# Designing a nanobody against a DUF2922 protein from Vagococcus

Our target is a DUF2922 domain-containing protein from Vagococcus, possibly just one domain of it: MKQLRLVFSNSEDKQTTFRQNLCQEDLPREVIEAAMTVISDSHLFVKDGIDLYATPKAAYYTETIVTPIFGDTTI

Our starting nanobody, numbered sequentially rather than by an antibody scheme: DVQLVESGGGVVQPGGSLRLSCVASGYTSSIHTIGWYRQAPGKEREKVAHIDSHGHEYYADSAKGRFTISRDESKNTVYLQMNSLRPEDTAAYYCRAERAFSNDEYWGQGTLVTVSS

Folding the sequences together gives this model.
């Protein structure tokens, strides 16, 4: 299972992460940058006066690989 | 490859006003945010305000209602207008620039503000 993680700094210079689950092909860099720009320019994600996704910083995929040893792990 | 130069600091009485300037030069494309930070002796550096490339402003609680950040794009300059100054505003004030899509950040050398009677 692969997740896309979009890293921002909030308006207090702290790291924040927007997470999206993906089961398909990796997105091109340009699409990811455009999505992050829309998120940061919207200023719609404000909590307690802090813009959570103020400045786009980085993006990466994470992947979890489960190797069963015994027993049913799909429950 | 970005240089920031602050000016406008000085000595002022309580209740007075100062306007700080931060001039940016060099490779300024993709600079997303320019902001002001301050550090008083013996204290940690703290954020005061920032302005982004679309003019969106942020103010720390200590600055709200007294300080105003603004930008003159024709001069690559960001201003901090500081009104109703108090002795606790005494600090070195630093300009910081931050790029989008990278961890690149740039700092100026600072300008000293002293508020005393």
């Amino acid at each position: 299972m692969k997740q896309l993680r979009l890293v921002f700094s909030n308006s207090e210079d702290k790291q924040t992460t927007f997470r999206q689950n993906l089961c398909q092909e990796d997105l091109p860099r340009e699409v990811i940058e455009a999505a992050m720009t829309v998120i940061s320019d919207s200023h719609l994600f404000v909590k307690d006066g802090i813009d959570l996704y103020a400045t786009p910083k980085a993006a990466y995929y994470t992947e979890t690989i489960v190797t069963p040893i015994f027993g049913d792990t799909t429950i | 490859d970005v240089q920031l130069v602050e000016s406008g600091g000085g000595v002022v009485q309580p209740g007075g006003s100062l306007r700080l300037s931060c001039v940016a030069s060099g490779y300024t494309s993709s600079i997303h945010t320019i902001g002001w930070y301050r550090q008083a002796p013996g204290k940690e550096r703290e954020k005061v305000a920032h302005i982004d490339s679309h003019g969106h402003e942020y103010y720390a609680d200590s600055a709200k209602g007294r300080f105003t950040i603004s930008r003159d794009e024709s001069k690559n300059t960001v201003y901090l207008q500081m009104n109703s100054l108090r002795p606790e505003d005494t600090a070195a004030y630093y300009c910081r620039a931050e790029r989008a899509f990278s961890n690149d950040e740039y700092w100026g050398q600072g300008t000293l503000v002293t508020v005393s009677s």

Every structure and outcome here is computed rather than measured, so take the effects on binding as educated guesses.

## H32N, D52N, Y58W and F101Y

Let's begin with four binder residues. His32 and Asp52 hydrogen-bond to the target's Thr55 and His43, respectively. Tyr58 touches target Ser11 and Glu12, and Phe101 rests against target Glu33, Met36 and Pro56.

This mutant is predicted to bind worse than the start. It has no reliable pose, so we cannot tell which mutation is responsible.

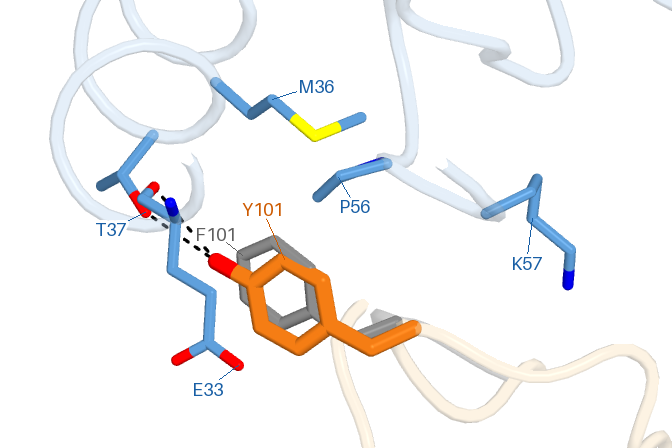
F101Y beside target Glu33, Met36 and Pro56, with the old side chain gray, the new one orange and the target's residues blue. These views use one predicted model apiece and draw its polar contacts as dashes; the text goes by what most predictions agree on, which may be fewer bonds.

## D52G, Y58N, R96G and S102T

Alongside Asp52 and Tyr58, we change the binder's Arg96, which forms a salt bridge with target Asp13, and Ser102, whose backbone bonds to target Lys57.

The predicted effect is strongly negative, and the placement becomes uncertain. Removing a salt bridge, a hydrogen-bonding side chain and an aromatic ring together probably costs too much.

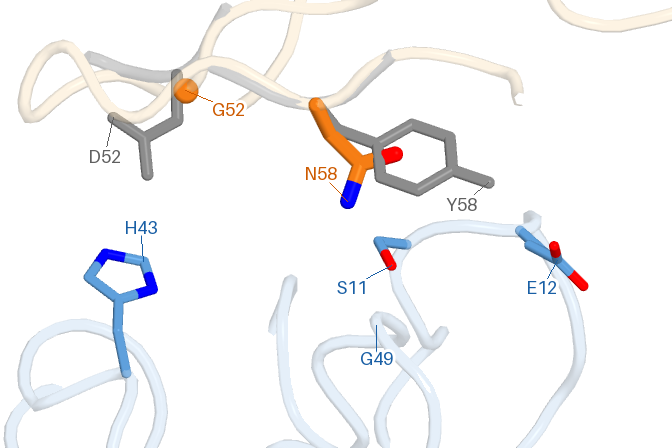
Y58N and D52G laid onto the earlier pose, near target Ser11, Glu12 and His43.

## Y58S and F101N

Here two binder rings give way to small polar groups: Tyr58, beside target Ser11, and Phe101, against target Met36 and Pro56.

The modelled interaction gets much weaker. No convincing complex emerges, plausibly because neither replacement covers the surface a ring does.

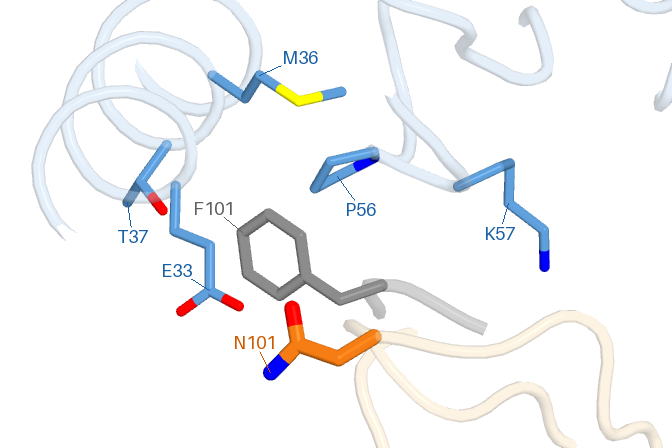
F101N laid onto the earlier pose, near target Glu33, Met36 and Pro56.

## D52I and S102G

Now take the binder's Asp52, hydrogen-bonded to target His43, and Ser102, which holds target Lys57 through its backbone.

The pair is predicted to be tolerated, with no clear gain, so we keep the start. Ile52 leans on His43 in place of the hydrogen bond, and Gly102 retains the backbone bonds. That makes sense, since those bonds need no side chain.

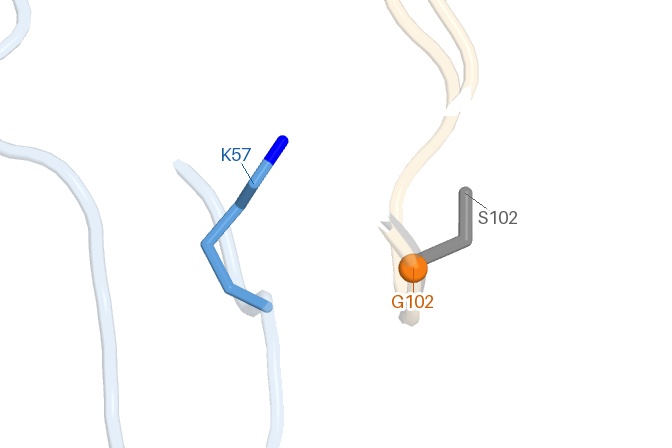
S102G beside target Lys57.

## H56Y and Y58S

Both mutations lie in the binder's CDR2, where His56 rests on target His43 and Tyr58 meets target Ser11 and Glu12.

Binding is predicted to be worse, without a dependable pose. We might suspect the missing ring at 58, though this mutant alone cannot show that.

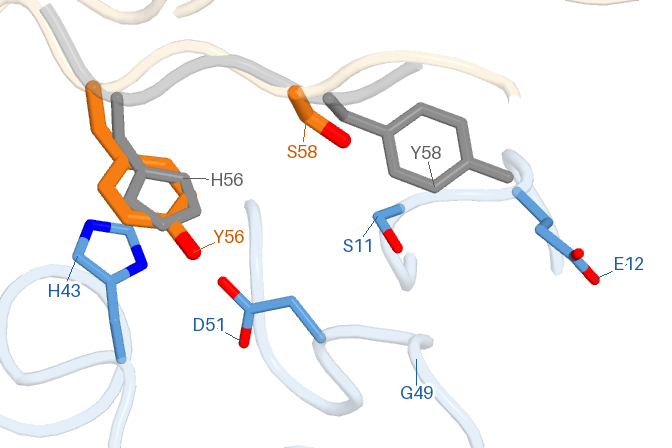
H56Y and Y58S near target Ser11, Glu12 and His43.

## H56Y and Y58W

We again replace the binder's His56, next to target His43, with tyrosine, while Tyr58, over target Ser11 and Glu12, becomes tryptophan.

This mutant is predicted to bind better, and becomes the best design so far. Tyr56 stays against His43. Trp58 lies across Ser11 and Glu12, hydrogen-bonding to Ser11 and the backbone of target Gly49. Only position 58 differs from the previous mutant, so tryptophan beats serine here, probably by combining a broad face with a hydrogen-bond donor. We cannot apportion the gain over the start between the two mutations.

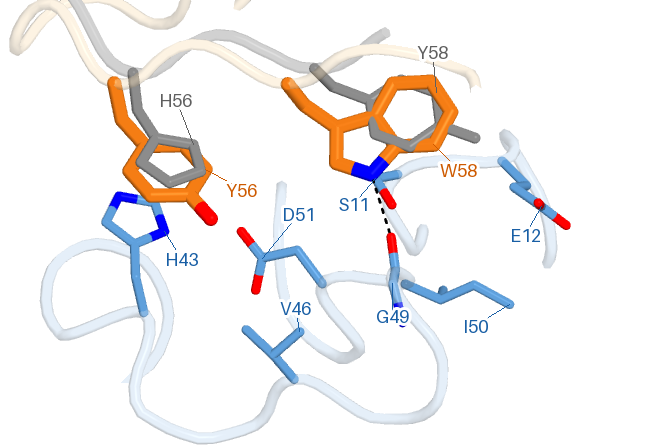
Y58W and H56Y among target Ser11, Glu12, His43 and Gly49.

## H50S and W58E

With Tyr56 and Trp58 carried forward, we turn to two binder residues that lean on target Ser11: His50 and Trp58 itself.

The change is predicted to be highly damaging, and the pose is unresolved. Both rings are gone, and the new glutamate may be repelled by target Glu12 and Asp51.

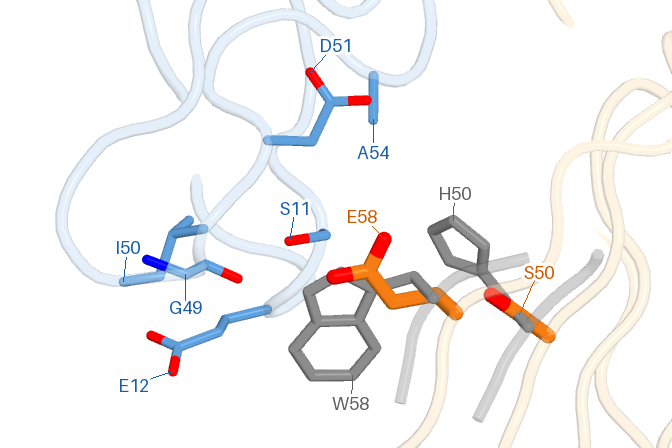
W58E and H50S near target Ser11, Glu12 and Asp51.

## Y56N and F101Y

The binder's Tyr56 covers target His43, while Phe101 sits against target Glu33, Met36 and Pro56. One shrinks, and the other gains a hydroxyl.

The prediction is for far worse binding, with no trustworthy pose. Lost contact at 56 or an awkward hydroxyl at 101 could each contribute.

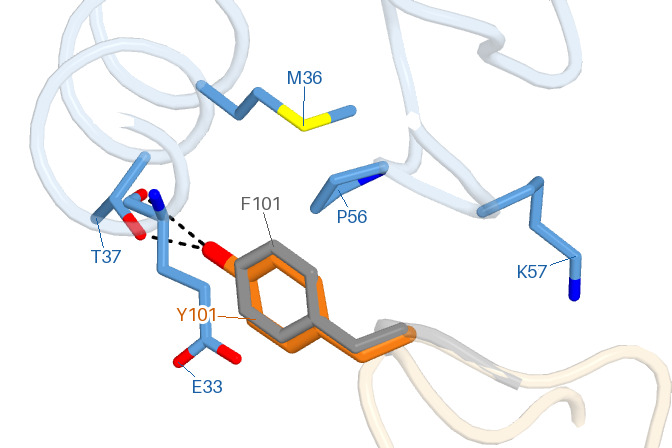
F101Y near target Glu33, Met36, Thr37 and Pro56.

## Y56S and F101L

At the same binder positions, serine replaces the ring on target His43, and leucine the ring on target Met36 and Pro56.

Again the modelled interaction weakens sharply, and its geometry is uncertain. Leucine is hydrophobic but lacks a flat face, which may matter, although Y56S could equally explain the loss.

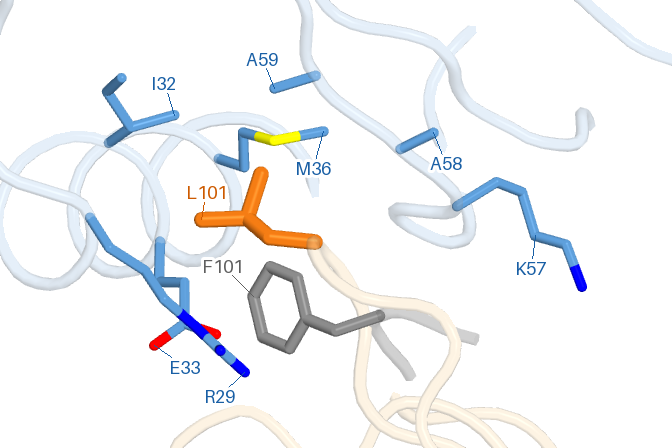
F101L with target Arg29, Ile32, Glu33 and Met36.

## Y56Q and W58H

Consider the binder's Tyr56 and Trp58 together, the first on target His43 and the second spanning target Ser11, Glu12 and Gly49.

The predicted effect is negative and large. There is no firm pose to inspect, but the smaller, more polar replacements presumably cover less of these loops.

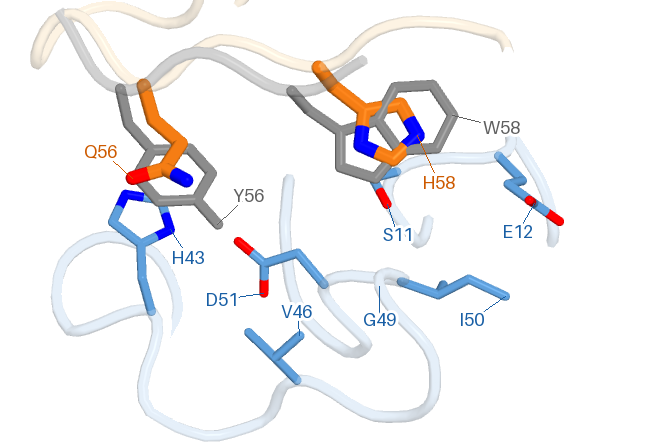
W58H and Y56Q near target Ser11, Glu12, His43 and Gly49.

## E98Y and S102W

Over in CDR3, the binder's Glu98 forms a salt bridge with target Lys57 and hydrogen-bonds to target Ser9 and Thr55. Ser102 bonds to Lys57 through its backbone.

This mutant is predicted to bind worse. Tyr98 still touches Thr55 but loses those polar bonds, while Trp102 gives up the backbone-to-backbone link. Binder Arg99 also lets go of Lys57. Extra bulk seems a poor substitute for this network.

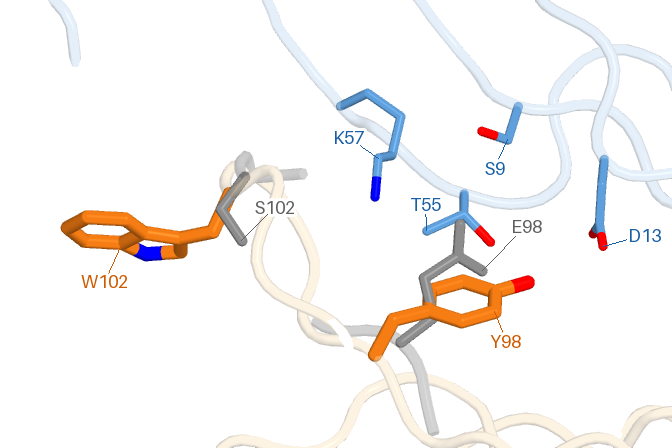
E98Y and S102W near target Ser9, Thr55 and Lys57.

## H54K and F101W

In the best design so far, the binder's His54 hydrogen-bonds to target Asp41, and Phe101 contacts target Glu33, Met36 and Pro56.

The pair is predicted to be advantageous, and we carry both mutations forward. Lys54 makes a salt bridge with Asp41, while Trp101 keeps the same partners as phenylalanine. Charge pairing is an attractive explanation, but the larger ring may contribute too.

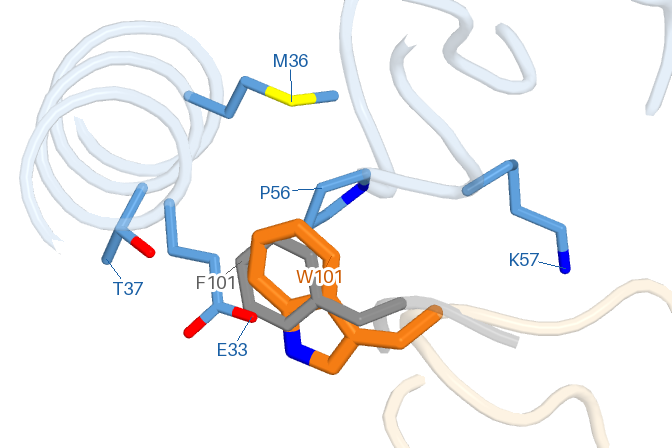
F101W beside target Glu33, Met36 and Pro56.

## T33H, R96Y, E98Y and W101R

The binder's Thr33 hydrogen-bonds to target Thr55. Arg96 and Glu98 pair with target Asp13 and Lys57, respectively, and Trp101 lies on target Met36 and Pro56.

Modelled binding becomes far weaker, and no settled pose remains. The likely trouble is that we remove the salt bridges while putting a charge on a partly hydrophobic patch.

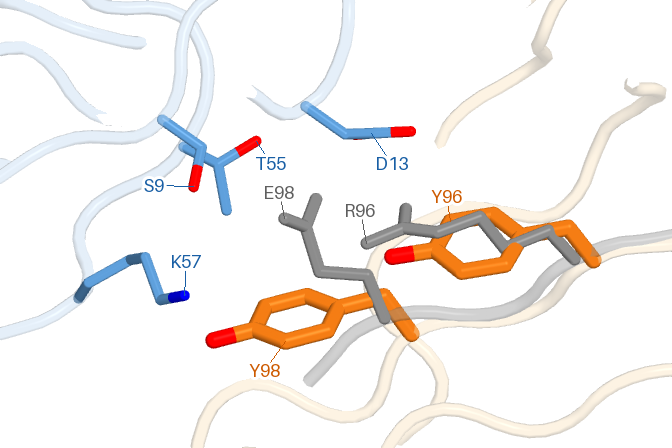
E98Y and R96Y near target Ser9, Asp13, Thr55 and Lys57.

## W101F and N103Y

We return the binder's Trp101, against target Glu33, Met36 and Pro56, to phenylalanine. Asn103, which only grazes target Lys57, becomes tyrosine.

The predicted effect is neutral, so the best design so far stands. Phe101 keeps its partners and Tyr103 settles against target Lys57 and Ala58, but binder Lys54 loses its salt bridge. Gains and losses may simply cancel.

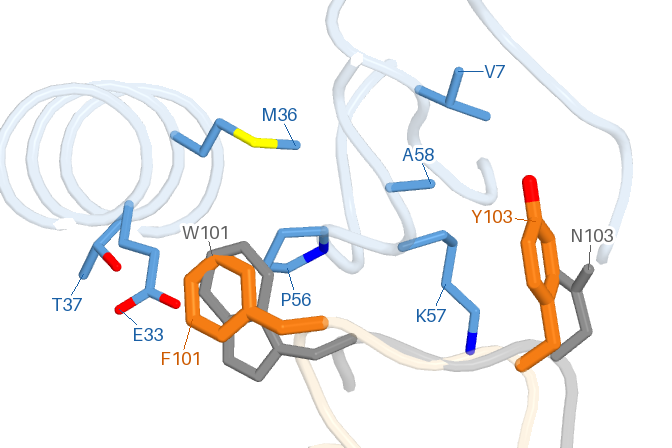
W101F and N103Y near target Met36, Pro56, Lys57 and Ala58.

## S53Y, R99K, W101F and N103Y

Now we repeat those mutations, at the residues beside target Pro56 and Lys57, and add two more. The binder's Ser53 has no consistent partner, and Arg99 bonds to Lys57 through its backbone.

The modelled interaction gets stronger, giving us a new best design so far with all four mutations. Tyr53 rests against target Asp41 and hydrogen-bonds to it, while binder Lys54 retains its salt bridge. Lys99 preserves the backbone bond, and Phe101 and Tyr103 sit as in the previous mutant. That comparison points to S53Y, R99K or both, and the new contact makes Tyr53 the likelier contributor.

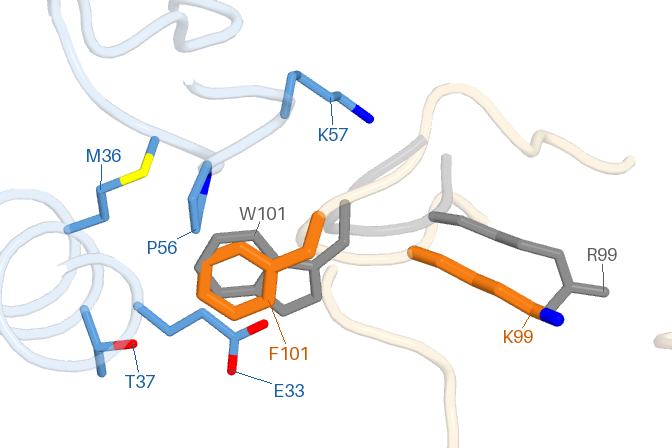
W101F and R99K near target Glu33, Met36, Pro56 and Lys57.

## W58S and F101W

Here the binder's Trp58, across target Ser11, Glu12 and Gly49, shrinks, while Phe101, on target Met36 and Pro56, grows.

This mutant is predicted to bind much worse. Trp101 keeps the usual contacts, but Ser58 hardly reaches Ser11. The binder's framework also suffers: Tyr37 loses its hydrogen bond to target Asp13, and Lys47 its salt bridge there. Since Trp101 was accommodated earlier, W58S is the likely cause.

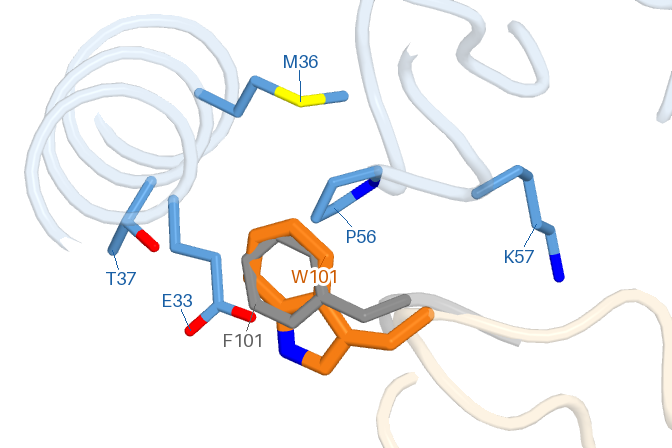
F101W against target Glu33, Met36 and Pro56.

## Y56D, E98S, F101Y and S102I

The binder's Tyr56 touches target His43, and Glu98 pairs with target Lys57. Phe101 sits on target Glu33, Met36 and Pro56, and Ser102 holds Lys57 by its backbone.

The combination is predicted to be damaging, so we leave it behind. Asp56 hydrogen-bonds to His43, Tyr101 adds bonds to target Thr37 and the Glu33 backbone, and Ile102 keeps its backbone links. But Ser98 only brushes Lys57, and binder Lys54 loses its salt bridge to target Asp41. The new hydrogen bonds apparently fail to repay the lost charge pairs.

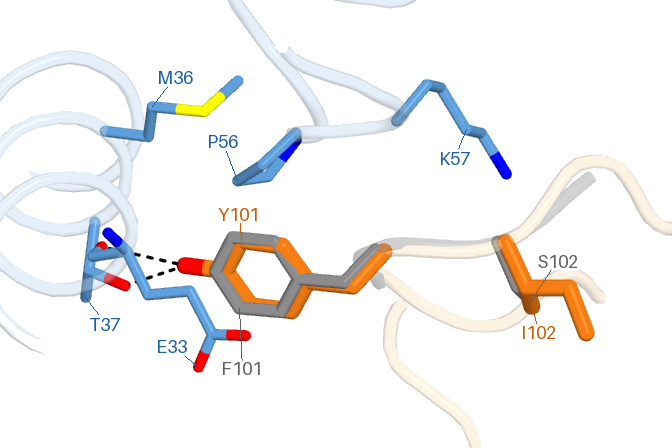
F101Y and S102I near target Glu33, Thr37, Pro56 and Lys57.

## What this target wants from a binder

The best design overall carries S53Y, H54K, H56Y, Y58W, R99K and N103Y. It is predicted to bind far better than the start, with a confidently modelled interface.

Its sequence is: DVQLVESGGGVVQPGGSLRLSCVASGYTSSIHTIGWYRQAPGKEREKVAHIDYKGYEWYADSAKGRFTISRDESKNTVYLQMNSLRPEDTAAYYCRAEKAFSYDEYWGQGTLVTVSS

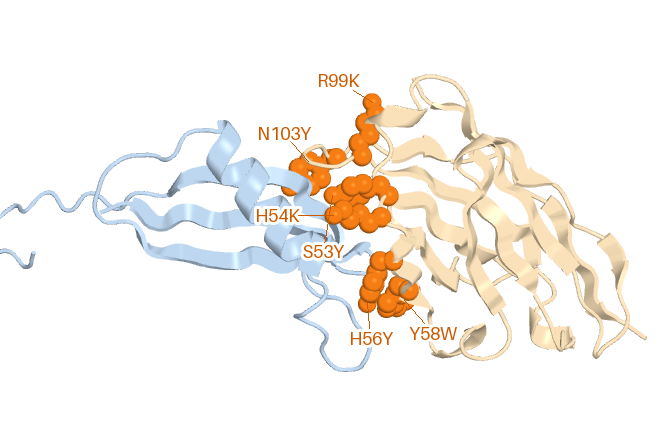
The whole final complex, with the target pale blue, the binder pale orange and the side chains that differ from the start as orange spheres.

So what do the predictions favor? In the binder's CDR2, they favor tryptophan at 58 over the target's Ser11–Glu12 loop and a ring at 56 against target His43. They also favor Tyr53 and Lys54 around target Asp41. In CDR3, phenylalanine or tryptophan at 101 suits the patch around target Met36 and Pro56.

They favor keeping charges matched, with binder Lys47 and Arg96 facing target Asp13, and binder Glu98 facing target Lys57. Positions 99 and 102 work through the backbone and seem more permissive, although the mutant with tryptophan at 102 loses part of that bonding. Tyr103 adds contact with Lys57 and Ala58, with no separately demonstrated benefit.

The things to avoid are smaller residues at 56 or 58, losing the acid at 98, and anything tried at 101 other than phenylalanine or tryptophan, even tyrosine. Every mutant with such a change is predicted to bind worse. Because mutations always come in groups here, take these as patterns rather than verdicts on single residues.